The target is the anaerobic ribonucleoside-triphosphate reductase activating protein from Shewanella.

Target sequence: MFNSLTPQIALQEVPGEVSLLFSITGCDVGCKGCHSVELWDANYGEPLTQDRYLAYLEQYLDFVSCIVFFGGEWQPGSLIPCLALARSMNFKTCLYTGRERVAAEIVAHLDYLKTGEFKQQLGGLASPGSNQKFYDLNRKQIINYKFIRE

Starting minibinder: SKEERFEKLREFHEEFLKEKDKYSKKDINYETVSSVAEELFAGEDLSDKEFERWKEVIYLLMKRDL

Folding the sequences together gives this model.
């Protein structure tokens, strides 16, 4: 079981979805120079128990379309049940990770996946040179182009 | 419908992002959010409880983007 921050509402993280975003603490990537270093502390935030997670999903059931995890792939035993529950309730699911590869058992529960750590010189998902990739797993497409503003 | 409300929310958010430099986090309060929600969902058949939840969604969305 992992801790999380209070979830946020987000429209930019998954194009076409209205998302409830859970930021999971205890990240093992350890980005040098990251000003959000508090997210590395697994005790930061509050425990995202099954009861609390379900309560959030029920609270937002008709008000969001996608559940996004920012991190948490280092604890598949905690993450996979959360993704499966969300999908059973007809939410889409997404994982944002700094890793380049994610275990197939996690991917099996995802509709969307963002890989790659942020590298300032390469820019984020909207940058043509970005190392980050955003996948629509159901369509088997990389859809970074949807992050470009008009 | 739920899909129509999502689309209205997305359209609002696109306009908000174009003008967000005019706002600070202190400018976003429940009074401002109530005005947005009333305009955005005028004519929708929402219970009072549903309407309050949409106001919370709008508040959290606007606050996060600033």
């Amino acid at each position: 079981m992992f801790n999380s921050l209070t979830p946020q509402i987000a429209l930019q993280e998954v194009p076409g979805e209205v998302s409830l975003l859970f930021s999971i603490t205890g990240c093992d990537v350890g980005c040098k120079g990251c000003h959000s270093v508090e997210l590395w502390d697994a005790n930061y935030g509050e425990p995202l128990t099954q009861d609390r997670y379900l309560a959030y999903l029920e609270q937002y059931l008709d008000f969001v379309s996608c559940i996004v995890f920012f991190g948490g792939e280092w604890q598949p035993g905690s993450l996979i049940p959360c993704l499966a529950l969300a999908r059973s309730m007809n939410f889409k699911t997404c994982l944002y990770t700094g890793r380049e590869r994610v275990a197939a058992e996690i991917v099996a529960h995802l509709d969307y996946l963002k890989t790659g750590e942020f590298k300032q010189q390469l820019g984020g998902l909207a940058s043509p040179g970005s190392n980050q990739k955003f996948y629509d797993l159901n369509r088997k497409q990389i859809i970074n182009y949807k992050f470009i503003r008009e | 419908s739920k899909e129509e409300r999502f689309e209205k929310l997305r359209e609002f958010h696109e306009e908000f992002l174009k003008e967000k430099d005019k706002y600070s986090k202190k400018d976003i309060n429940y009074e401002t959010v109530s005005s947005v929600a009333e305009e955005l969902f005028a004519g929708e058949d929402l219970s009072d409880k549903e309407f309050e939840r949409w106001k919370e969604v709008i508040y959290l969305l606007m606050k996060r983007d600033l």

All structures and binding effects described here come from computation, not from experiment.

The first candidate carried F6->Y, which was predicted to leave binding about the same. The binder's F6, in helix 1, lay against V18, F63, V64 and S65 of the target. Tyrosine kept those contacts and used its hydroxyl to add a hydrogen bond to the V64 backbone, while the binder's R64 lost touch with target A10. The extra bond brought no clear benefit, so the starting design remained the template, the best design so far and the base for further mutations.

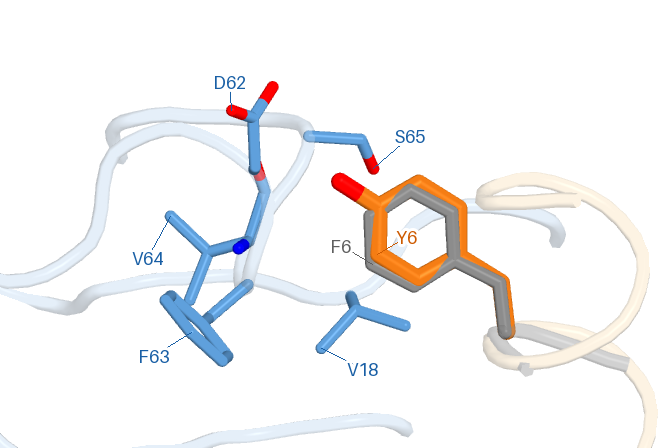
F6->Y beside target V18, D62, F63, V64 and S65, with the old side chain in gray, the new one in orange and target residues in blue. Here and below, any dashes link polar atoms that lie close in one sampled model; the text counts only contacts that most of the models share.

With K2->M, predicted affinity was essentially unchanged. Near the start of helix 1, K2 had formed a salt bridge with the target's D62, and methionine could only rest against that residue. Elsewhere, binder E56 gained a hydrogen bond to target Q59, and binder L17 left target Q12. Either the salt bridge was worth little or these shifts offset its loss. The mutation was not kept.

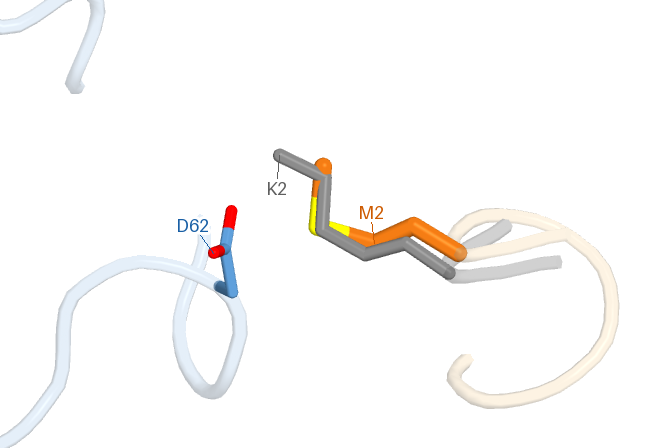
K2->M next to the target's D62.

L61->V, in helix 3, was predicted to boost binding. Leucine had touched the target's A10 and L11, whereas valine sat against I9 and L11. The shorter, branched side chain traded an alanine for a larger hydrophobic partner, which may have made for a snugger fit. This candidate became the template.

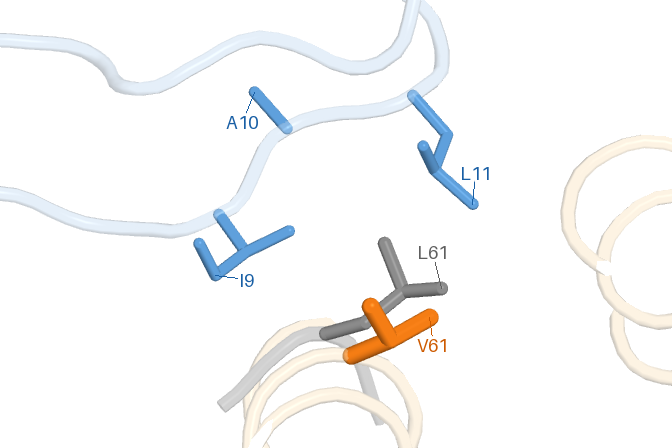
L61->V with target I9, A10 and L11.

F6->Y was then tried on the new template, and predicted affinity again held level. Tyrosine retained the phenylalanine's contacts with target V18 and D62 through S65, this time hydrogen bonding to the backbones of both D62 and V64. A hydroxyl must shed water to make such bonds, which could explain why they yielded no net gain. F6 stayed.

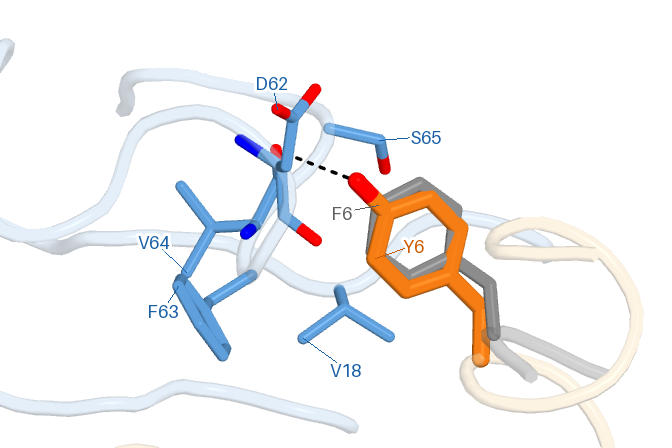
F6->Y among target V18, D62, F63, V64 and S65.

The R10->N + R64->K candidate was expected to be a much weaker binder. In the template, R10 on helix 1 hydrogen bonded to the backbone of target G16. R64 on helix 3 lay against target Q8, hydrogen bonded to it and formed a salt bridge with E13. Both replacements have less reach and fewer hydrogen bond donors than arginine, but the complex could not be modelled reliably, so their contacts are unknown. Both arginines were retained.

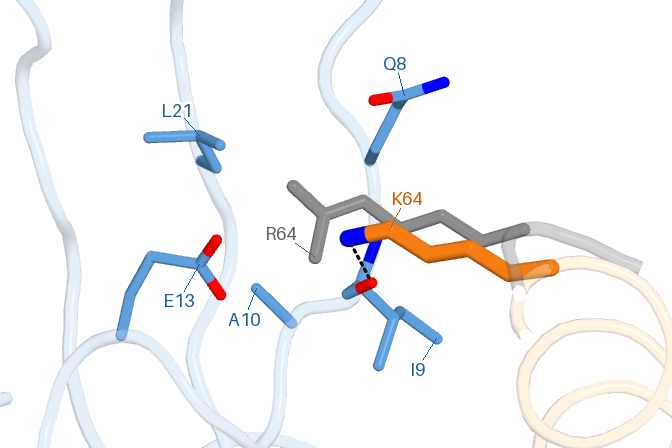
R64->K with target Q8, I9, A10, E13 and L21.

L9->F + L17->K was predicted to diminish binding sharply. Both leucines belonged to helix 1, where L9 touched the target's L11 and V18, and L17 touched Q12. A rigid ring might have crowded the first site, or a charge might have been unwelcome at the second. With no trustworthy bound structure, neither idea could be checked, and the pair was dropped.

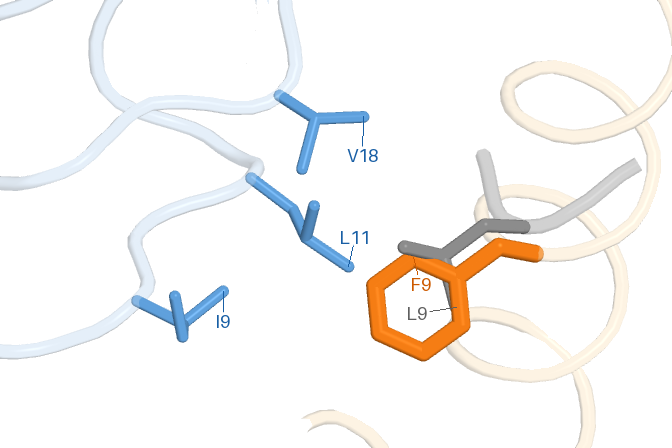
L9->F near target I9, L11 and V18.

V57->I made no appreciable difference to predicted binding. In this template, V57 on helix 3 contacted the target's Y60. Isoleucine, one carbon larger, also reached F63, but the binder's E50 lost its own contact with that ring. There seemed to be room for the extra bulk without any reward for it, and the template kept valine.

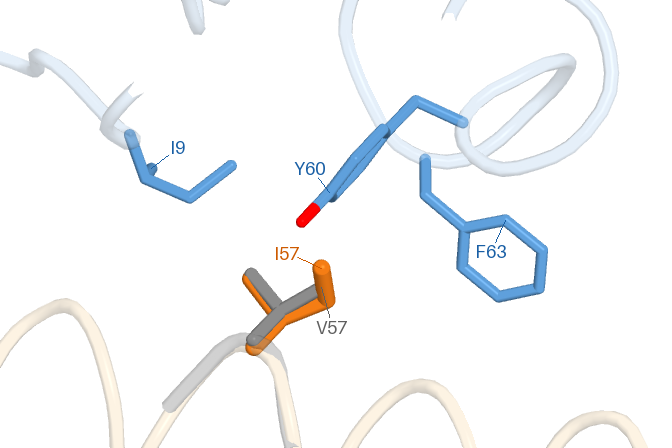
V57->I beside target I9, Y60 and F63.

Predicted affinity was higher with R53->M. This helix 3 arginine had rested on the target's Q59 and F63 and hydrogen bonded to the Q59 backbone. Methionine gave up the bond, kept both neighbors and added Y60. A flexible, nonpolar side chain probably suited these aromatic rings better than a charged one that is costly to pull out of water. M53 was carried forward in the new template.

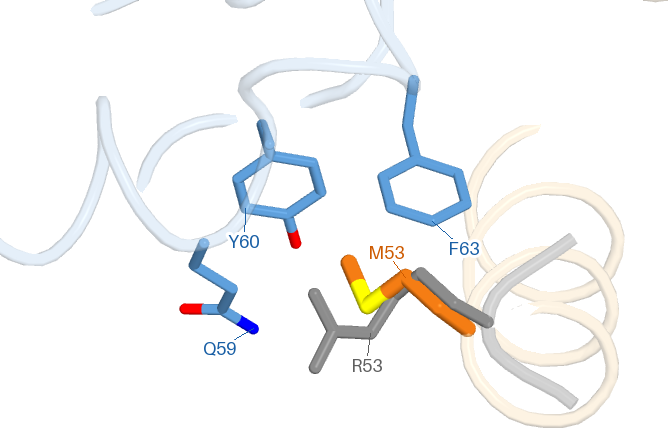
R53->M with the target's Q59, Y60 and F63.

The L60->Q candidate was expected to bind about as well as the template. The binder's L60, in helix 3, had leaned on target I9. Glutamine stayed there and added hydrogen bonds to the I9 backbone and to target Y60. Binder D65 also gained a hydrogen bond to target Q12, but binder R64 no longer lay against Q8, and binder E50 came close to the similarly charged target D62. The gains and losses may have cancelled, and L60 was retained.

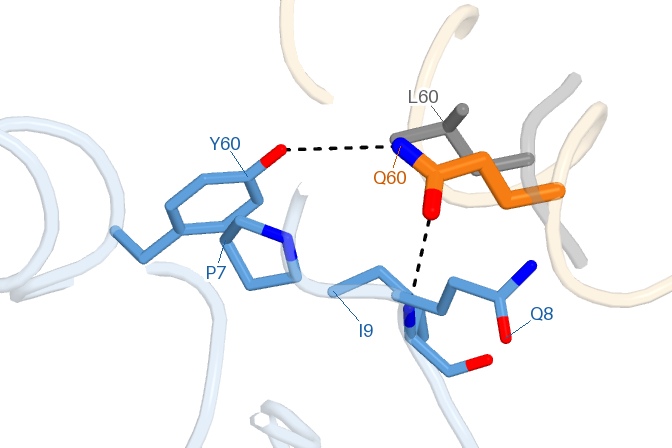
L60->Q alongside target P7, Q8, I9 and Y60.

For H13->I + L17->I, predicted affinity was far lower. On helix 1 of the template, H13 covered the target's L11 and Q12, with L17 one turn further along. Isoleucine has neither histidine's flat ring nor its polar atoms, and it favors a helix less than leucine does. Those are only possible causes, because no dependable binding arrangement emerged. Neither mutation was adopted.

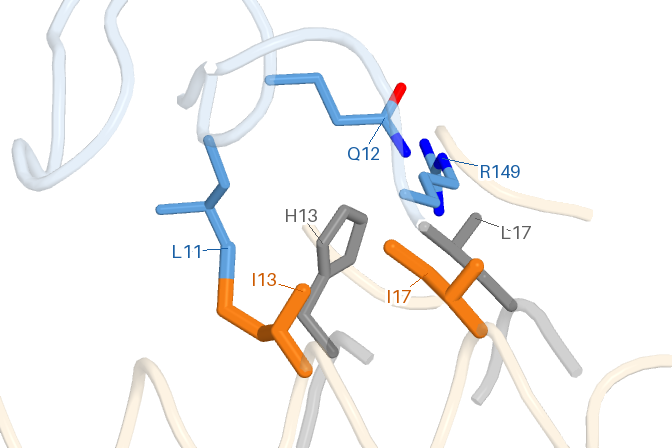
H13->I + L17->I with target L11, Q12 and R149.

K2->Q + L60->F was expected to give a weaker binder. Glutamine replaced the salt bridge to target D62 with a hydrogen bond to its backbone, and phenylalanine spread from target I9 onto Q8. Binder E56 and D65 gained hydrogen bonds to target Y60 and Q12, respectively. However, the binder's F6 lost contact with D62, V61 with I9, and R64 no longer lay against Q8, though its hydrogen bond survived. Since K2->M had been tolerated, crowding by the new ring is a plausible cause, but the two mutations were not tested separately. The template stood.

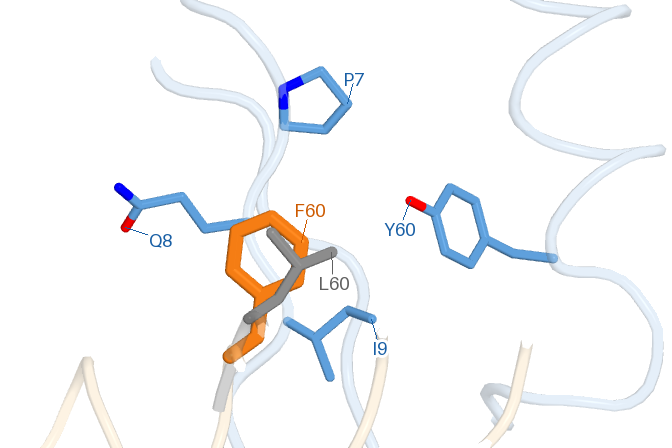
L60->F near target P7, Q8, I9 and Y60.

On its own, R64->K was predicted to diminish binding. Arginine had lain against the target's Q8 and A10, hydrogen bonded to Q8 and paired with E13. Lysine preserved only the E13 salt bridge. Positive charge alone was apparently not enough here, as arginine's broad, flat tip could serve Q8 and E13 together. This may also account for part of the earlier predicted loss with R10->N + R64->K. R64 stayed.

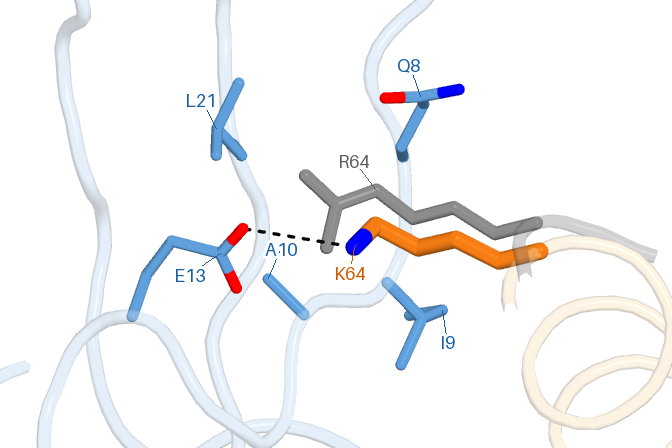
R64->K among target Q8, I9, A10, E13 and L21.

The F6->L + D27->S candidate was expected to be a stronger binder. Leucine held on to target V18, F63, V64 and S65, releasing only D62. Around it, binder K2 exchanged its D62 salt bridge for hydrogen bonds to the backbones of target L61 and V64, and binder R10 settled against V18. The binder's L9 and E50 lost their contacts with target L11 and F63, respectively. Position 27, in a binder loop, had no consistent contact with the target before or after. The smaller leucine may have let helix 1 seat differently, though an indirect contribution from serine cannot be excluded. Both mutations entered the template.

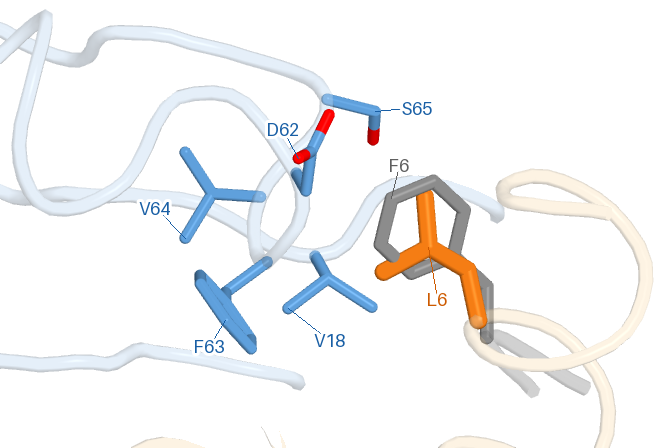
F6->L with target V18, D62, F63, V64 and S65.

H13->Y + A42->K was predicted to boost binding. Like histidine, tyrosine laid a ring against the target's L11 and Q12, and it also hydrogen bonded to Q12. Position 42, in a binder loop, made no lasting target contact as either alanine or lysine. That makes tyrosine the likelier source of the gain, although it was never tested alone. The template took on both mutations.

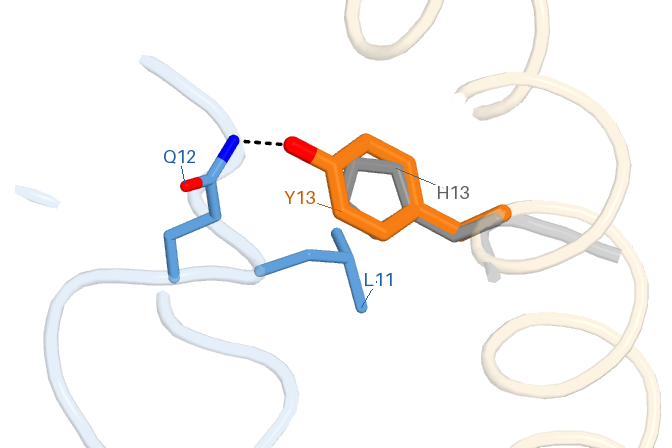
H13->Y beside the target's L11 and Q12.

Predicted affinity was much lower for R5->W + L6->Y. Neither arginine nor tryptophan at position 5 of helix 1 engaged the target consistently. Tyrosine kept leucine's partners and once more hydrogen bonded to the target's V64 backbone. Binder K2 lost its own bond to that backbone, and binder R10 stopped resting on target G16 and V18, although binder L9 regained L11. The ring may have undone the arrangement that formed around leucine. Still, tyrosine had been no worse than phenylalanine in earlier templates, so tryptophan could share the blame. The candidate was set aside.

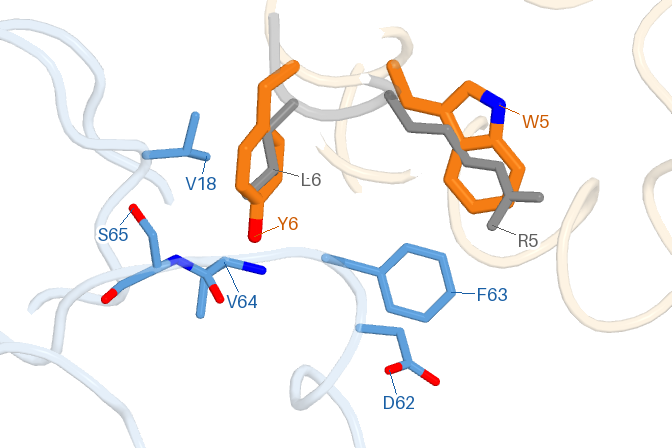
L6->Y + R5->W with target V18, D62, F63, V64 and S65.

V61->L + R64->Q was expected to produce a far weaker binder. Leucine touched target I9 and L11, as valine had. Glutamine hydrogen bonded to the I9 backbone but lost arginine's hold on Q8 and E13. The binder's Y13 also lost its hydrogen bond to target Q12, while V57 left F63 and L60 left I9. Earlier single mutations had favored valine over leucine at 61 and arginine over lysine at 64, so both changes probably hurt. The template was unchanged.

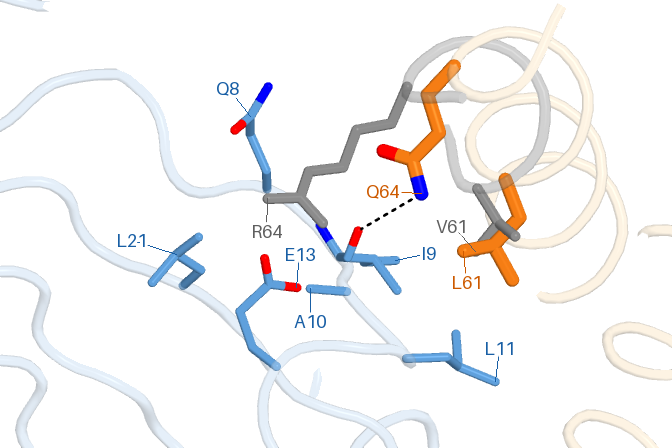
R64->Q + V61->L near target Q8, I9, A10, L11, E13 and L21.

L6->P + E50->D was predicted to diminish binding severely. L6 had been nestled against target V18, F63, V64 and S65, while E50 on helix 3 sat near the target's negatively charged D62. Proline lacks the backbone hydrogen bond donor that a helix relies on and may have distorted helix 1, and aspartate would have kept the negative charge at 50. The bound structure was too uncertain to show what happened, and neither mutation was kept.

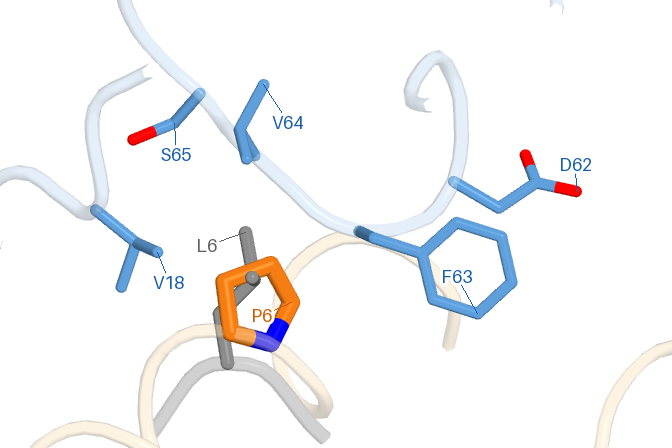
L6->P beside target V18, D62, F63, V64 and S65.

The best design overall combined L61->V, R53->M, F6->L + D27->S and H13->Y + A42->K. Its interface was modelled with confidence, and its predicted affinity was far higher than that of the starting design.

Final sequence: SKEERLEKLREFYEEFLKEKDKYSKKSINYETVSSVAEELFKGEDLSDKEFEMWKEVIYLVMKRDL

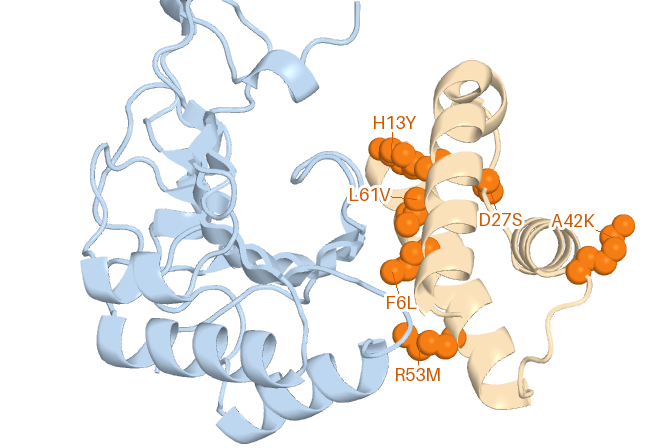
The final complex, with the target in pale blue, the binder in pale orange and the side chains that differ from the start as orange spheres.

Against this target, the predictions favor compact hydrophobic side chains on helices 1 and 3, with a few well-placed polar groups around them. On helix 1, that means leucine at 6 against the target's V18 and F63 through S65, supported by binder L9 and R10 on V18. At 13 they favor a ring that covers target L11 and can hydrogen bond to Q12. Both of those preferences come from paired mutations and are therefore less certain. On helix 3, the predictions favor nonpolar residues around the target's Y60 and F63, notably methionine at 53, with binder W54 and V57 also on F63. They also favor valine at 61 against target I9 and L11, and arginine at 64 to engage both Q8 and E13.

The changes to avoid, according to the predictions, are replacing R64, even with lysine, and returning to leucine at 61. Proline at 6 and phenylalanine at 9 or 60 are also suspect, though each appeared only in a pair. The salt bridge to target D62 seemed dispensable, and extra hydrogen bonds from positions 6 and 60 did not by themselves raise predicted affinity.